Scientist: The target is an antiterminator Q family protein from Gilliamella, possibly just one domain of it: MIETKVLLKMWSNSIIASGLPNASRPTIYNAPIANRQYLLDEEVERIERAMTDLFNDSPERHSLVKSAYIHKKSCSSIAKIVNCRTDKITLMLSEAEFFIRGRVIDYFKNR

The starting binder is an antibody Fv, numbered sequentially along each chain: VH: EVQLQQSGAELVKAGASVKLSCPASGLTFTDYYFHWVKQRPEQGLEWIGRIDPEDGDTKFDPKFQGKATITADTSSNTAYLQLSSLTSEDTAVYYCARADGGLMDYWGQGTTLTVSS VL: DIQMTQSSSSFSVSLGDRVTITCKATEDLLYLLAWYQQKPGSAPRLLISGAVKLQTGVPSRFSGSGSGKDYTLSITSLQTEDVATYYCQQYYSGPYTFGGGTKLEIK

Where does it sit?

Colleague: The light chain meets the target's helical residues Phe55, Glu60, Ser63 and Ile81. The heavy chain covers the target's Asn83–Arg85 loop and nearby Lys88. All structures and binding outcomes here are computed, not measured.

Scientist: What about heavy-chain L103W with light-chain S93P? Leu103 grazes the target's Glu60, and Ser93 hydrogen-bonds to the target's Ile81 backbone.

Colleague: That is predicted to weaken binding sharply, leaving no reliable pose. Proline may distort the light-chain loop, or tryptophan may crowd the interface.

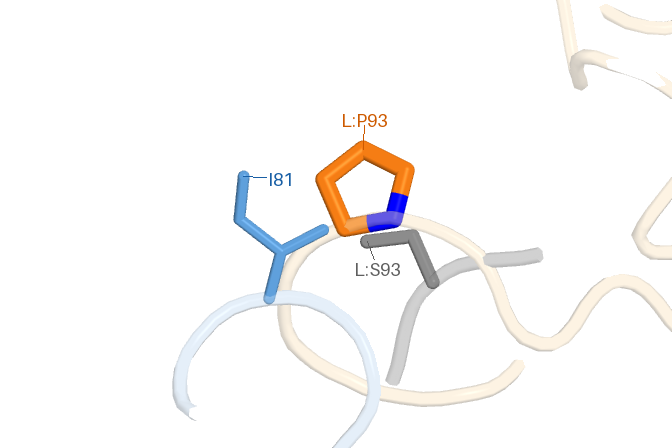
Light-chain S93P beside Ile81, with the old side chain gray, the new one orange and target residues blue. Each close-up shows one of several predicted models, with close polar atoms joined by dashes; the text counts only contacts that most of the models share.

Scientist: Take heavy-chain G101D with light-chain L32G. Gly101 brushes the target's Cys84 and Lys88, while Leu32 rests against its Glu60 and Ser63.

Colleague: Predicted binding weakens greatly, and the pose is uncertain. Glycine removes packing, and aspartate may be costly to bury.

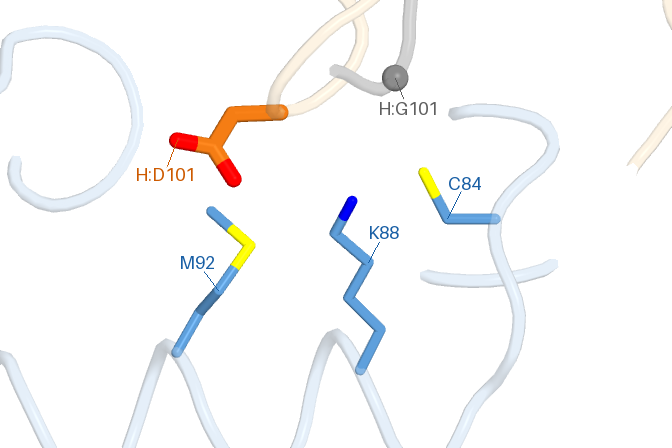
Heavy-chain G101D with target Cys84, Lys88 and Met92.

Scientist: And light-chain S93L/G94I? Both original residues hydrogen-bond to the target's Ile81 backbone, Gly94 through its own backbone.

Colleague: This variant is predicted to weaken binding severely, with no dependable placement. Such close backbone contact probably leaves little room for bulk.

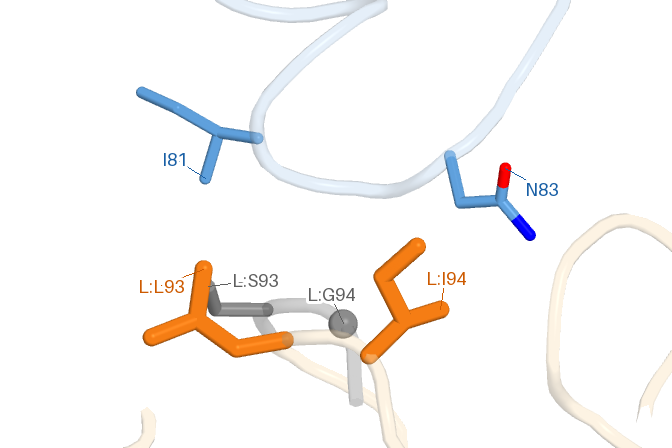
Light-chain S93L/G94I with target Ile81 and Asn83.

Scientist: Light-chain L30M/G94S? Leu30 skims the target's Ser63, Ser67 and His71, and Gly94 has that backbone bond.

Colleague: Binding is predicted to weaken markedly, without a credible pose. Even serine may be too large at 94, though methionine could contribute.

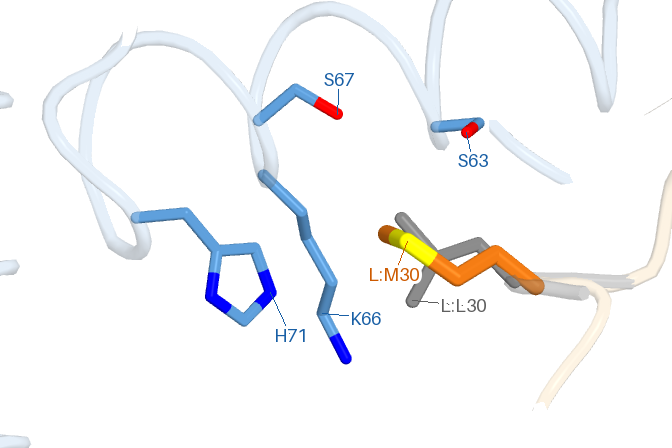
Light-chain L30M with target Ser63, Lys66, Ser67 and His71.

Scientist: How about heavy-chain D100R with light-chain L30V? Asp100 forms a salt bridge with the target's Lys88, and Leu30 makes only glancing contacts.

Colleague: The pair is predicted to weaken binding drastically, and no clear pose emerges. Arginine facing lysine would plausibly turn attraction into repulsion.

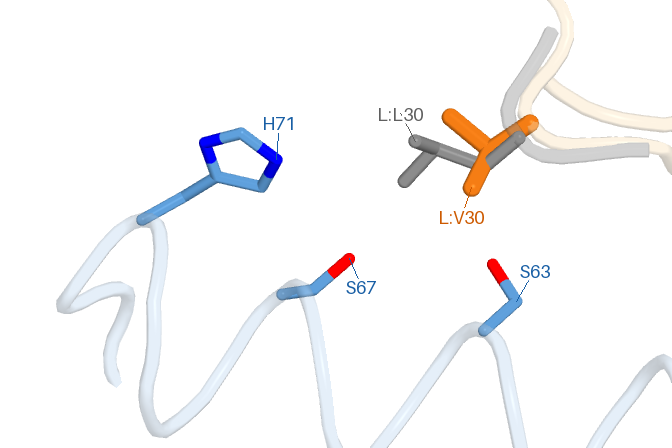
Light-chain L30V with target Ser63, Ser67 and His71.

Scientist: Consider heavy-chain D52N with light-chain Y92G. Asp52 pairs with the target's Arg85, and Tyr92 leans on its Ile81.

Colleague: Predicted binding weakens heavily, and the placement is unreliable. Losing either the charge or the aromatic ring could explain it.

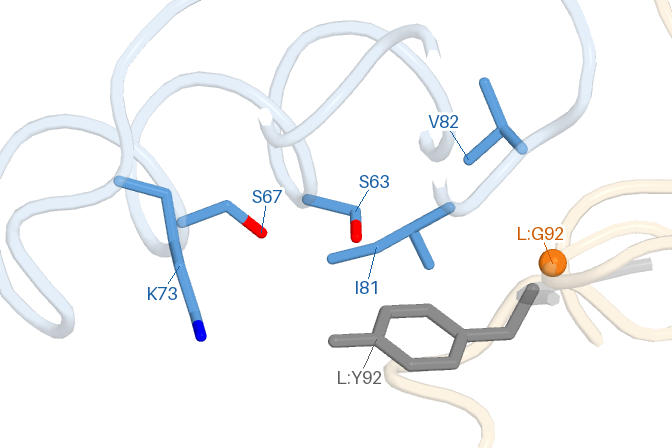
Light-chain Y92G with target Ser63, Ser67, Lys73, Ile81 and Val82.

Scientist: Light-chain Y31T/Y92F? Tyr31 lies against the target's Phe55 and His62, Tyr92 against its Ile81.

Colleague: These edits are predicted to weaken binding. Phe92 keeps Ile81, but Thr31 reaches only Phe55, so reduced packing may be responsible.

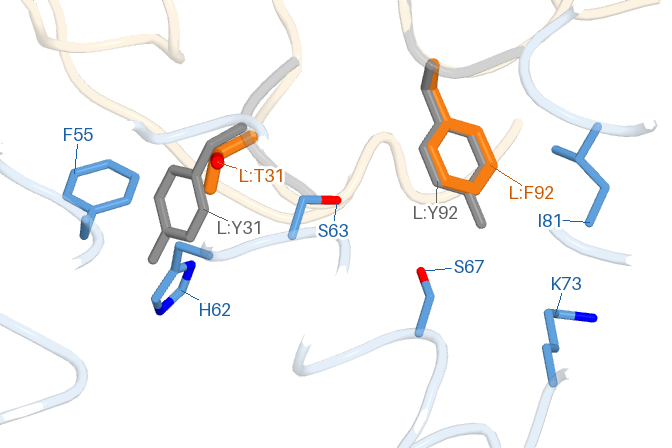
Light-chain Y31T/Y92F with target Phe55, His62, Ser63 and Ile81.

Scientist: What of heavy-chain E54R with light-chain V52T? Glu54 just reaches the target's Arg85, and Val52 packs against its Phe55.

Colleague: This is predicted to strengthen binding, and it becomes the parent sequence. Arg54 lies against Arg85 despite their like charges and forms a salt bridge with the target's Asp87. Those gains may outweigh Thr52's fainter contact with Phe55, though neither edit is isolated.

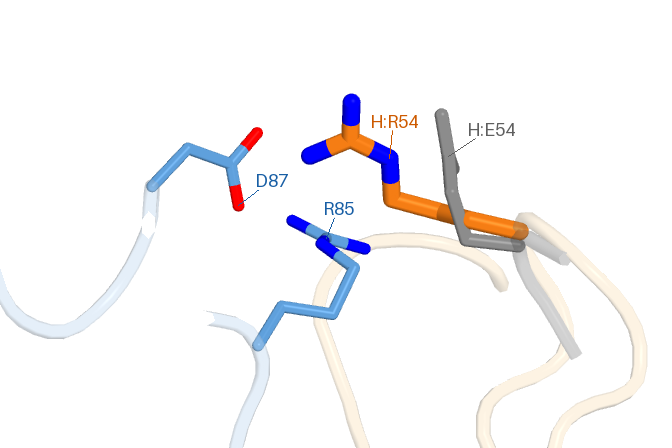
Heavy-chain E54R with target Arg85 and Asp87.

Scientist: From that parent, light-chain G50Y/Y92F? Gly50 grazes the target's Phe55 and Pro59, and Tyr92 still meets its Ile81.

Colleague: Binding is predicted to weaken steeply, with no trustworthy pose. An earlier variant holds its pose with Phe92, so crowding by Tyr50 seems the likelier cause.

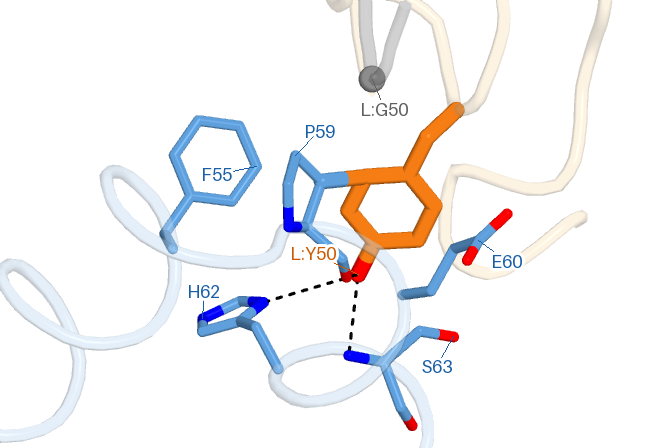
Light-chain G50Y with target Phe55, Pro59, Glu60, His62 and Ser63.

Scientist: And light-chain Y92W/S93A, changing the ring against the target's Ile81 and the serine bonded to its backbone?

Colleague: Together they are predicted to strengthen binding, and both enter the parent sequence. Trp92 covers the target's Ile81 and Val82, while Ala93 only brushes them. Broader hydrophobic contact may compensate for losing serine's hydrogen bond and heavy-chain Arg50's packing against target Asn83.

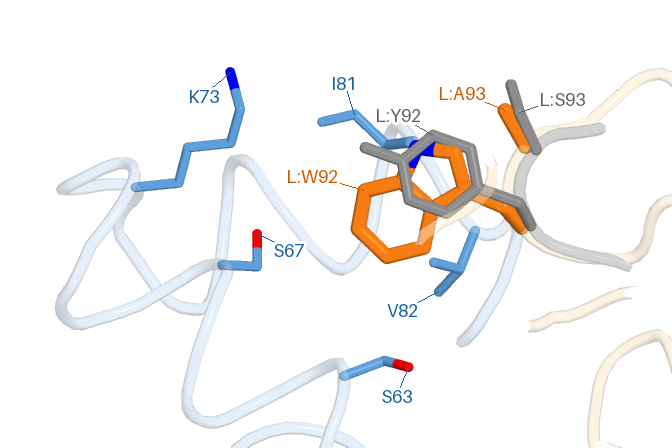
Light-chain Y92W/S93A with target Ser63, Ser67, Lys73, Ile81 and Val82.

Scientist: Heavy-chain K59H with light-chain L30E? Lys59 rests on the target's Asn83, and Leu30's backbone now hydrogen-bonds to its Ser63.

Colleague: The variant is predicted to weaken binding. Yet His59 and heavy-chain Arg50 gain hydrogen bonds to Asn83, and Glu30 trades the Ser63 bond for a salt bridge with target Lys66. The contacts don't readily explain the decline.

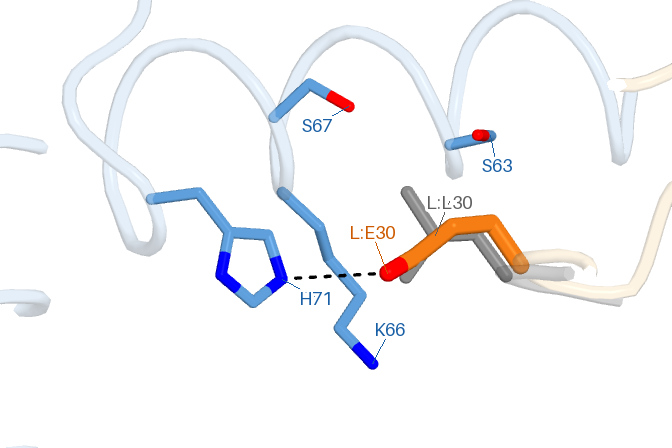
Light-chain L30E with target Ser63, Lys66, Ser67 and His71.

Scientist: What about heavy-chain G101M with light-chain L32Y? Gly101 hardly reaches the target's Cys84 and Lys88, and Leu32 contacts its Pro59, Glu60 and Ser63.

Colleague: Predicted binding strengthens, so the parent sequence takes both. Met101 nestles against the target's Val82, Cys84, Lys88 and Met92, apparently filling a largely hydrophobic hollow. Tyr32 packs against Glu60 and hydrogen-bonds to its backbone, while light-chain Tyr31 exchanges target His62 for Pro59. Either edit could drive the gain.

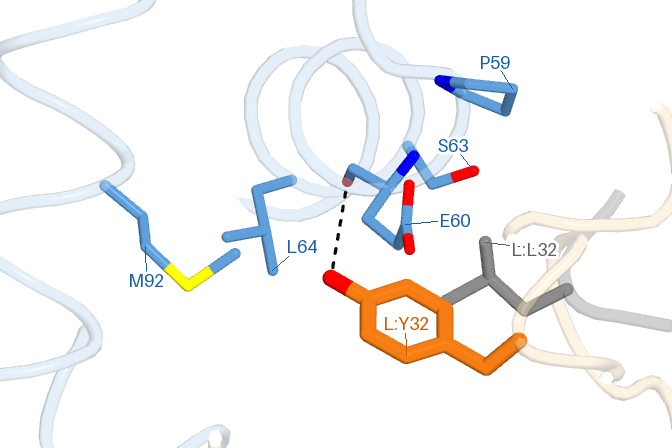
Light-chain L32Y with target Pro59, Glu60, Ser63, Leu64 and Met92.

Scientist: Then heavy-chain R54S with light-chain Y32G? Arg54 lies against the target's Arg85, and Tyr32 holds its Glu60.

Colleague: That is predicted to weaken binding greatly. Ser54 hydrogen-bonds to Arg85, but Gly32 has no lasting contact, and light-chain Tyr31 loses target Pro59. New contacts elsewhere apparently cannot replace the missing ring.

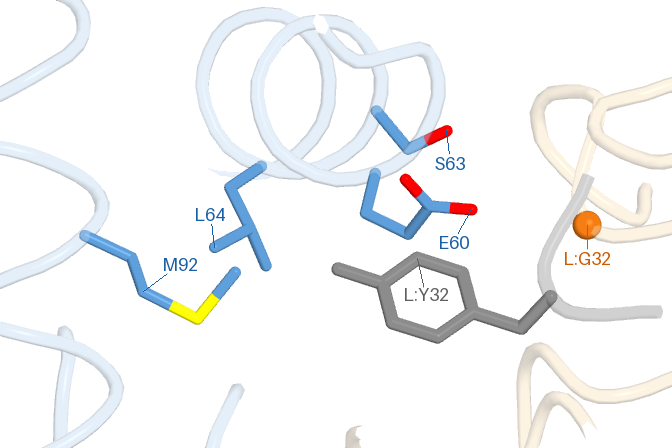
Light-chain Y32G with target Glu60, Ser63, Leu64 and Met92.

Scientist: Light-chain Y31R/Y91F? Tyr31 covers the target's Phe55 and Pro59, while Tyr91 packs against and hydrogen-bonds to its Glu60.

Colleague: Predicted binding weakens sharply. Arg31 finds no stable partner, Phe91 scarcely meets Glu60, and light-chain Tyr32 lets go of Glu60 too. Tyr91's hydroxyl and Tyr31's ring probably help seat this side of the interface.

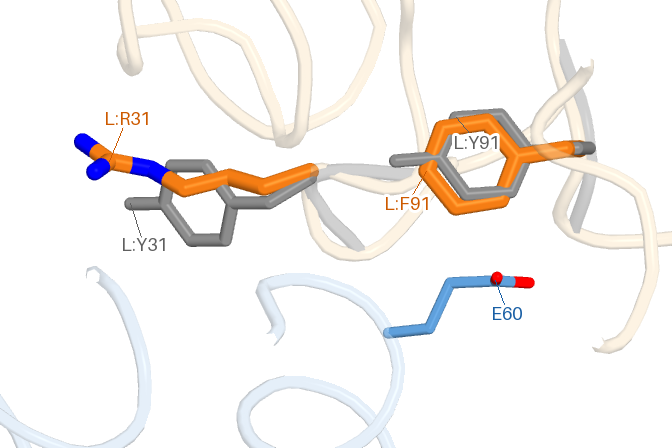
Light-chain Y31R/Y91F with target Glu60, the old binder laid onto the new pose.

Scientist: How does heavy-chain Y33R with light-chain G94T fare? Tyr33 touches the target's Cys84 and bonds to its Arg85 backbone, and Gly94 bonds to its Ile81 backbone.

Colleague: It is predicted to weaken binding substantially. Both new residues contact target Asn83 instead, while heavy-chain Arg50 loses its bond to that backbone and heavy-chain Met101 loses target Val82. A side chain at 94 may disturb the fit, as may the extra charge.

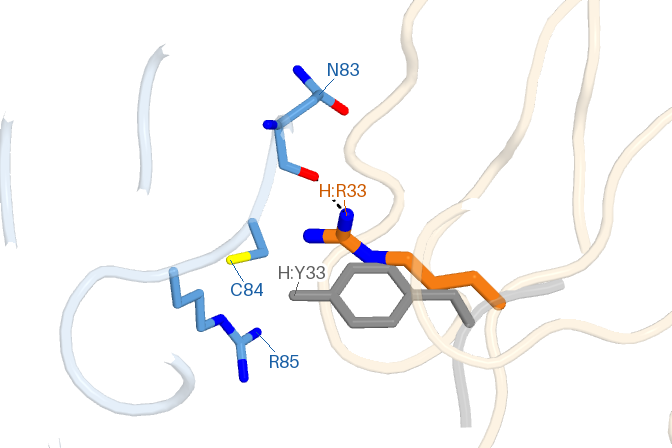
Heavy-chain Y33R with target Asn83, Cys84 and Arg85.

Scientist: And heavy-chain D55S with light-chain Y32Q? Asp55 has no consistent target contact, and Tyr32 grips the target's Glu60.

Colleague: Binding is predicted to weaken. Ser55 also stays clear of the target. Gln32 hydrogen-bonds to the target's Ser63 and Pro59 backbone and still touches Glu60, but light-chain Tyr31 loses Pro59. A rigid ring may fill this space better than a flexible amide.

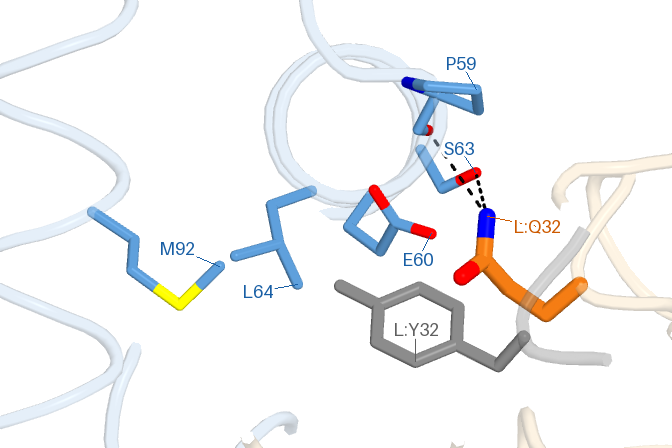
Light-chain Y32Q with target Pro59, Glu60, Ser63, Leu64 and Met92.

Scientist: Which design comes out best overall?

Colleague: The one carrying heavy-chain E54R/G101M and light-chain L32Y/V52T/Y92W/S93A. It is predicted to bind far more strongly than the start, with a confidently modelled interface: VH: EVQLQQSGAELVKAGASVKLSCPASGLTFTDYYFHWVKQRPEQGLEWIGRIDPRDGDTKFDPKFQGKATITADTSSNTAYLQLSSLTSEDTAVYYCARADMGLMDYWGQGTTLTVSS VL: DIQMTQSSSSFSVSLGDRVTITCKATEDLLYYLAWYQQKPGSAPRLLISGATKLQTGVPSRFSGSGSGKDYTLSITSLQTEDVATYYCQQYWAGPYTFGGGTKLEIK

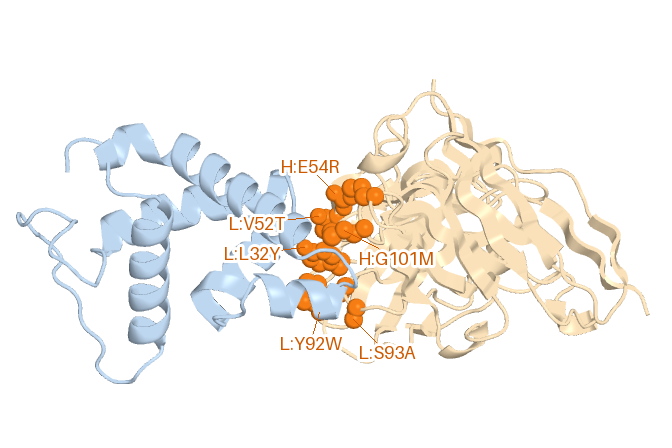
The final complex, with the target pale blue, the binder pale orange and changed side chains as orange spheres.

Scientist: So what does this target want from a binder?

Colleague: The predictions favor hydrophobic packing around a few polar anchors, although paired edits leave individual contributions uncertain. On the light chain, they favor tryptophan at 92 over the target's Ile78, Ile81 and Val82, and tyrosines at 31 against its Phe55 and Pro59 and at 32 and 91 against its Glu60. Glycine at 94 and tyrosine at 96 bond to the target's Ile81 and Val82 backbone.

On the heavy chain, they favor methionine at 101 in the hollow by target Met92, and aspartates at 52 and 100 facing target Arg85 and Lys88. Tyr33 and Arg50 hold the target loop's backbone. Arginine suits 54, though its Asp87 salt bridge does not persist in the final model.

The predictions disfavor any side chain tried at light-chain 94, bulk at light-chain 50 or 93, shrinking the interface aromatics and removing the paired aspartates. Extra polar contacts alone do not ensure stronger predicted binding.